Engineer: The target is the Flavobacterium gliding motility lipoprotein GldH: MKAKLILFALVFVLTSCNKNEVYDEFNRDFSDNRWEAKDVKLFEFENIQSEGVCELKLHFGHISGFQFKEVPLEVEITTPDGKVETLPVVMKLIDESGNDIGDCTGDICDVFQTIKTFDILEKGKYKVAVKSKFTGPYLPNALGVGILIERQK

The starting antibody Fv, numbered sequentially along each chain, is: VH: QVQLVQSGAEVKKPGSSVKVSCKASGGTSSRSWASWVRQAPGQGLEYLGYIYLYYGIARYNQKFKGRVTITADKSTSTAYMELSSLRSEDTAVYYCARTYKYYDDGREDEYWGQGTMVTVSS VL: DVVMTQSPLSLPVTLGQPASISCRSSQSVVRSEGNTMLYWFQQRPGQSPRRLIYKVSNRDSGVPDRFSGSGSGTDFTLKISRVEAEDVGVYYCMQGIQSPRTFGQGTKLEIK

Analyst: All structures and binding outcomes here are computed predictions, not measurements.

Engineer: Is changing heavy-chain tyrosine 55 to isoleucine harmful or helpful to the complex?

Analyst: Harmful, by prediction. In CDR-H2, Tyr55 rests against target Phe26, Gly61, Ile108, Asp110 and Leu143. It hydrogen-bonds to Asp110 and, through its backbone, to target Arg28. The mutant cannot be placed reliably, but isoleucine presumably cannot replace that broad ring and its hydroxyl.

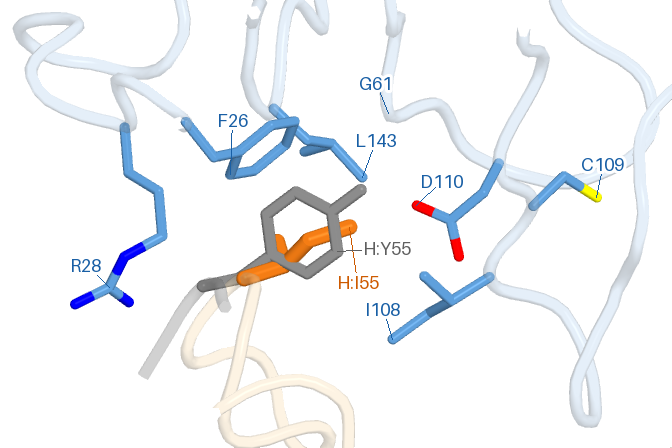
Heavy-chain tyrosine 55 (gray) to isoleucine (orange), with target residues including Phe26, Ile108 and Asp110 in blue. Here and below, any dashes link polar atoms that lie close in one sampled model; the text counts only contacts that most of the models share.

Engineer: Does light-chain arginine 31 to tyrosine improve complementarity at the interface?

Analyst: No, predicted binding worsens. This CDR-L1 arginine forms a salt bridge with target Asp100, touches Cys104 and hydrogen-bonds to the Gly106 backbone. The mutant's geometry is uncertain, though losing a positive charge beside an acidic loop is a plausible cost.

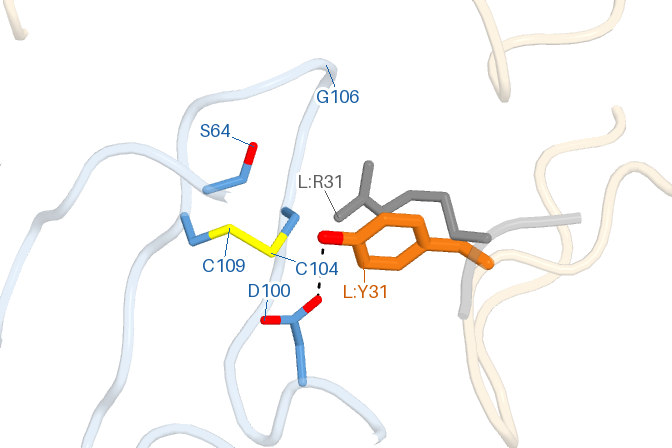
Light-chain arginine 31 to tyrosine, with target Asp100, Cys104 and Gly106.

Engineer: Could heavy-chain aspartate 104 to glutamine weaken the interaction?

Analyst: Unlikely; it is predicted to strengthen it. The CDR-H3 aspartate only grazes target Glu150, whereas glutamine hydrogen-bonds to it. A longer, neutral amide probably suits that carboxylate better than another acid does. Gln104 enters the working design.

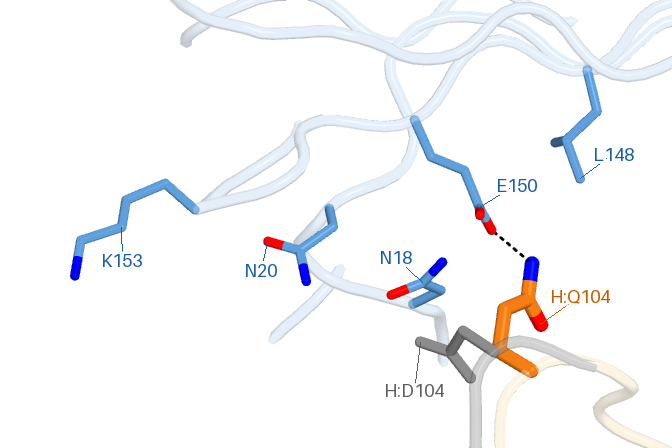
Heavy-chain aspartate 104 to glutamine, with target Leu148 and Glu150.

Engineer: Consider heavy-chain tyrosine 55 to histidine. Does it raise, lower or preserve binding?

Analyst: It lowers predicted binding sharply, so tyrosine stays. There is no dependable model of the histidine's contacts. I infer that a smaller, more polar ring cannot both cover the hydrophobic patch around target Phe26, Ile108 and Leu143 and bond to Asp110.

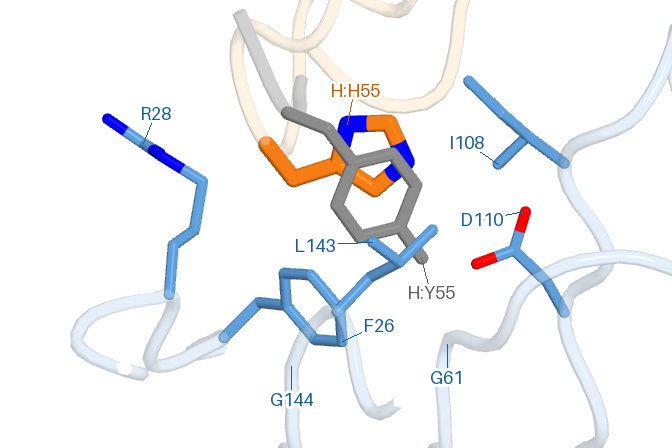
Heavy-chain tyrosine 55 to histidine, with target Phe26, Ile108, Asp110 and Leu143.

Engineer: What does heavy-chain isoleucine 57 to glutamate do to the strength of the complex?

Analyst: It weakens it in the prediction. Ile57, in CDR-H2, lies against target Ile108 and Leu143, and glutamate keeps only Ile108. A charge probably fits this greasy surface poorly. Gains elsewhere, including a salt bridge from light-chain Lys55 to target Asp103, do not compensate.

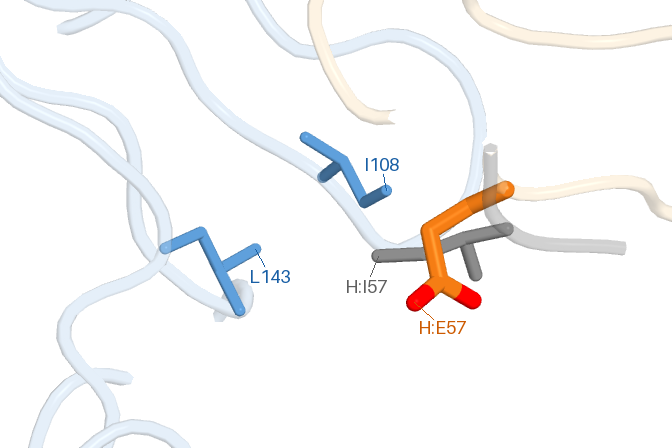
Heavy-chain isoleucine 57 to glutamate, with target Ile108 and Leu143.

Engineer: What's the effect of heavy-chain tyrosine 103 to valine on binding?

Analyst: Negative, as modelled. This CDR-H3 tyrosine hydrogen-bonds to target Lys57 and Glu150 and leans on Lys57, Phe112 and Leu148. Valine retains only Phe112, apparently lacking both the reach and the polar group this site favors.

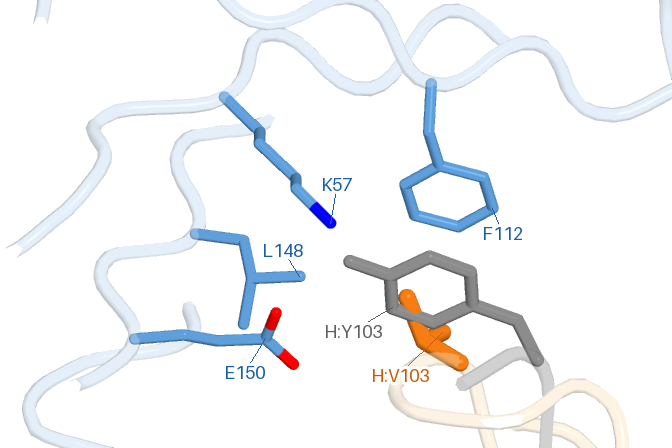
Heavy-chain tyrosine 103 to valine, with target Lys57, Phe112, Leu148 and Glu150.

Engineer: Is heavy-chain tyrosine 54 to valine harmful or helpful?

Analyst: Neither; the prediction is roughly neutral, and the working design stands. At this CDR-H2 position, valine keeps the contact with target Phe26 and the backbone hydrogen bond to Arg28. It gives up tyrosine's packing and hydrogen bond with target His59, which suggests those are dispensable.

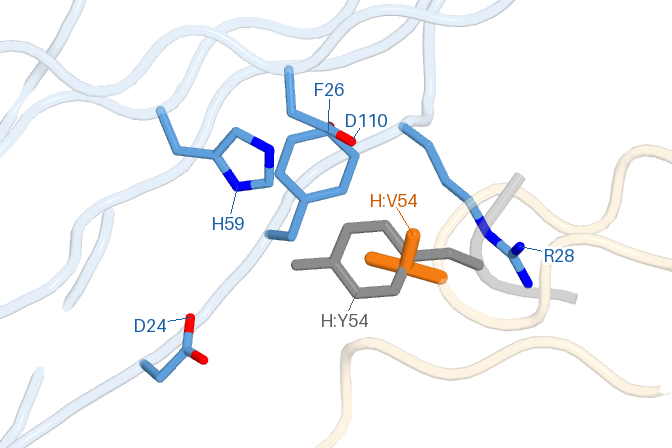
Heavy-chain tyrosine 54 to valine, with target Phe26, Arg28 and His59.

Engineer: Does heavy-chain glycine 56 to glutamate improve complementarity?

Analyst: No, computed binding is about the same, so glycine stays. It scarcely reaches target Arg28 from CDR-H2, while glutamate lies against that arginine and forms a salt bridge. The cost of stripping water from the charges may cancel the gain.

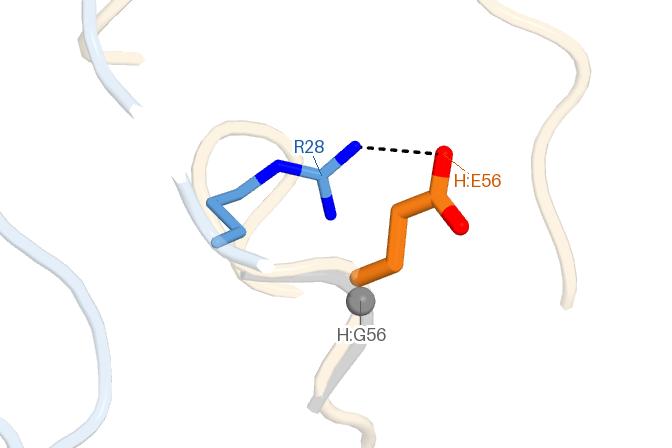
Heavy-chain glycine 56 to glutamate, with target Arg28.

Engineer: Could heavy-chain tyrosine 52 to arginine weaken the interaction?

Analyst: Unlikely; it is expected to stay similar. Tyr52, in CDR-H2, touches target Ile108 and hydrogen-bonds to Asp110. Arginine contacts target Thr105 and Ile108, bonds to the Ile108 backbone and forms a salt bridge with Asp110. However, heavy-chain Tyr103 loses target Leu148 and Glu150, so gains and losses may balance. Tyr52 remains.

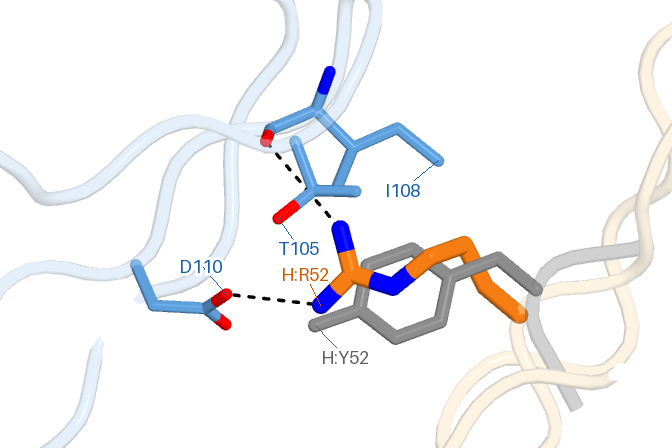
Heavy-chain tyrosine 52 to arginine, with target Thr105, Ile108 and Asp110.

Engineer: Consider heavy-chain arginine 107 to tyrosine. Does it raise, lower or preserve binding?

Analyst: It preserves predicted binding and is not carried forward. Neither side chain engages the target consistently from this CDR-H3 position, and the contacts that shift elsewhere seem to make little net difference.

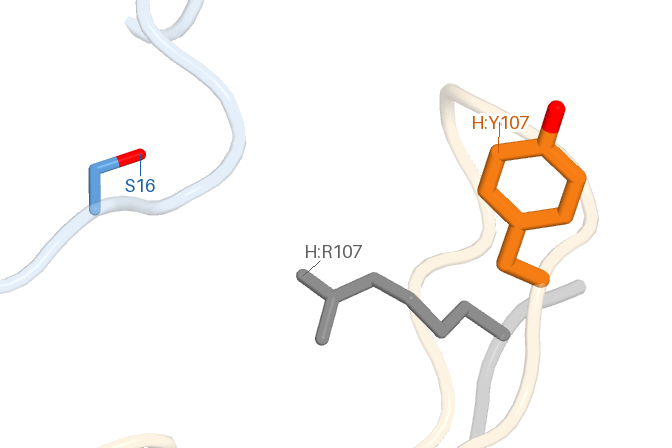
Heavy-chain arginine 107 to tyrosine, with target Ser16.

Engineer: What does heavy-chain tyrosine 54 to leucine do to the strength of the complex?

Analyst: It is predicted to strengthen it greatly, and Leu54 joins Gln104 in the working design. Like valine, leucine keeps target Phe26 and the backbone bond to Arg28 while losing His59, so the contacts do not explain the gain. Its longer aliphatic side chain may fit Phe26 more snugly than valine does, without tyrosine's bulk.

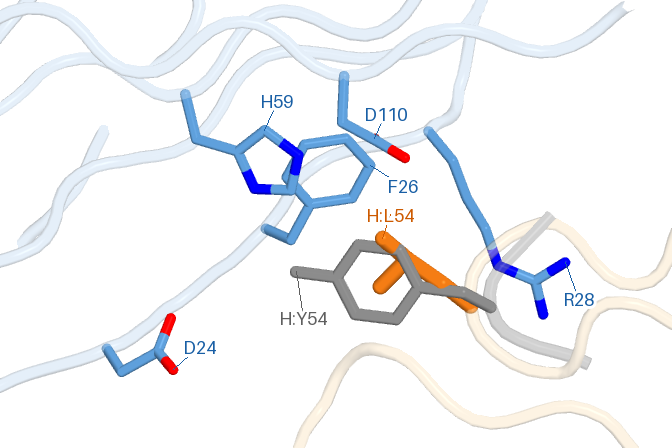
Heavy-chain tyrosine 54 to leucine, with target Phe26, Arg28 and His59.

Engineer: What's the effect of heavy-chain tyrosine 103 to histidine?

Analyst: Positive, by prediction, so the working design takes His103. It sheds tyrosine's contacts with target Lys57 and Leu148 but keeps Phe112 and the hydrogen bond to Glu150. Valine lacks that bond and fares worse, so a ring with a hydrogen-bond donor may matter more than size.

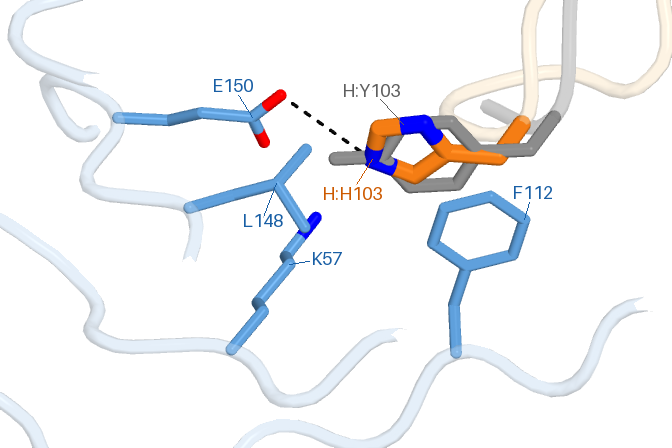
Heavy-chain tyrosine 103 to histidine, with target Lys57, Phe112, Leu148 and Glu150.

Engineer: Is heavy-chain arginine 31 to asparagine harmful or helpful?

Analyst: Harmful, as computed. In the working design, this CDR-H1 arginine lies along target His59, Asp110 and Phe112 and forms salt bridges with Asp103 and Asp110. Asparagine merely brushes Asp110 and Phe112, suggesting that this acidic patch favors length and positive charge.

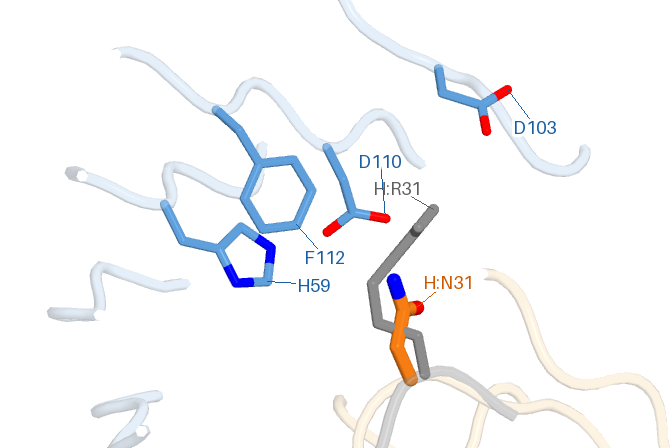
Heavy-chain arginine 31 to asparagine, with target His59, Asp103, Asp110 and Phe112.

Engineer: Does heavy-chain threonine 28 to histidine improve complementarity?

Analyst: No, predicted binding is essentially unchanged, and threonine stays. Neither residue makes lasting contact with the target from this CDR-H1 position, which probably explains the indifference.

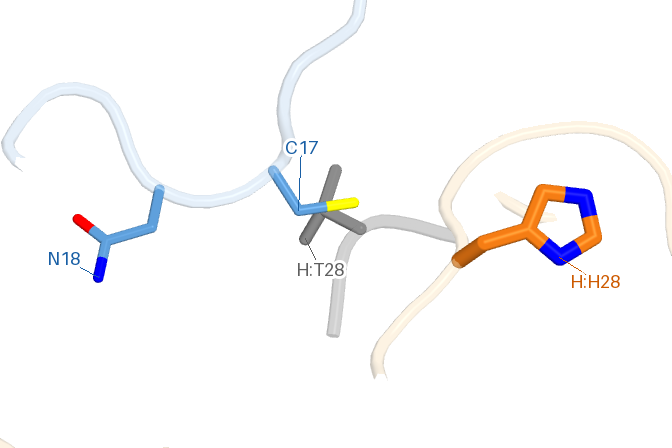
Heavy-chain threonine 28 to histidine, with target Cys17 and Asn18.

Engineer: Which mutant ranks best overall?

Analyst: The one combining heavy-chain aspartate 104 to glutamine, tyrosine 54 to leucine and tyrosine 103 to histidine. It is predicted to bind far better than the start, with a confidently modelled interface. Its sequence is: VH: QVQLVQSGAEVKKPGSSVKVSCKASGGTSSRSWASWVRQAPGQGLEYLGYIYLLYGIARYNQKFKGRVTITADKSTSTAYMELSSLRSEDTAVYYCARTYKYHQDGREDEYWGQGTMVTVSS VL: DVVMTQSPLSLPVTLGQPASISCRSSQSVVRSEGNTMLYWFQQRPGQSPRRLIYKVSNRDSGVPDRFSGSGSGTDFTLKISRVEAEDVGVYYCMQGIQSPRTFGQGTKLEIK

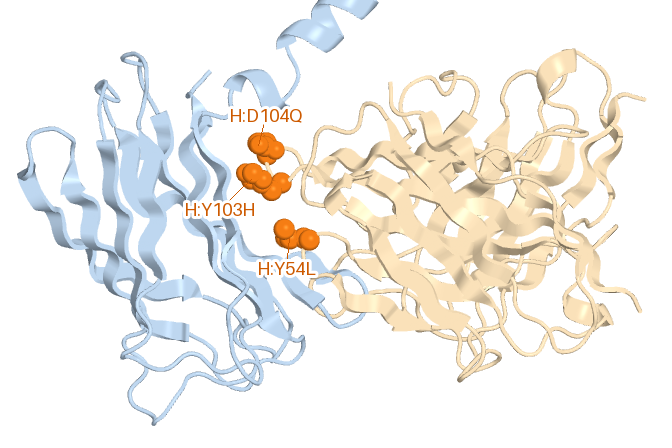
The final complex, with the target pale blue, the antibody pale orange and the substituted side chains as orange spheres.

Engineer: What does this target want from a binder?

Analyst: The predictions favor hydrophobic cover for target Phe26, Ile108 and Leu143, supplied by heavy-chain Leu54, Tyr55 and Ile57, with the tyrosine also bonding to target Asp110. They favor positive charge near the target's aspartates, notably Arg31 in both the heavy chain and the light chain. Near target Glu150 they prefer hydrogen-bond donors: heavy-chain Gln104 and His103, whose ring also meets target Phe112.

In the heavy chain, they argue against isoleucine or histidine at 55, an acid at 57 or 104, valine at 103 and a short neutral residue at 31. In the light chain, they disfavor tyrosine at 31. Extra salt bridges from heavy-chain 52 or 56 bring no clear predicted benefit, nor do the substitutions at 28 and 107, which lack steady contact with the target.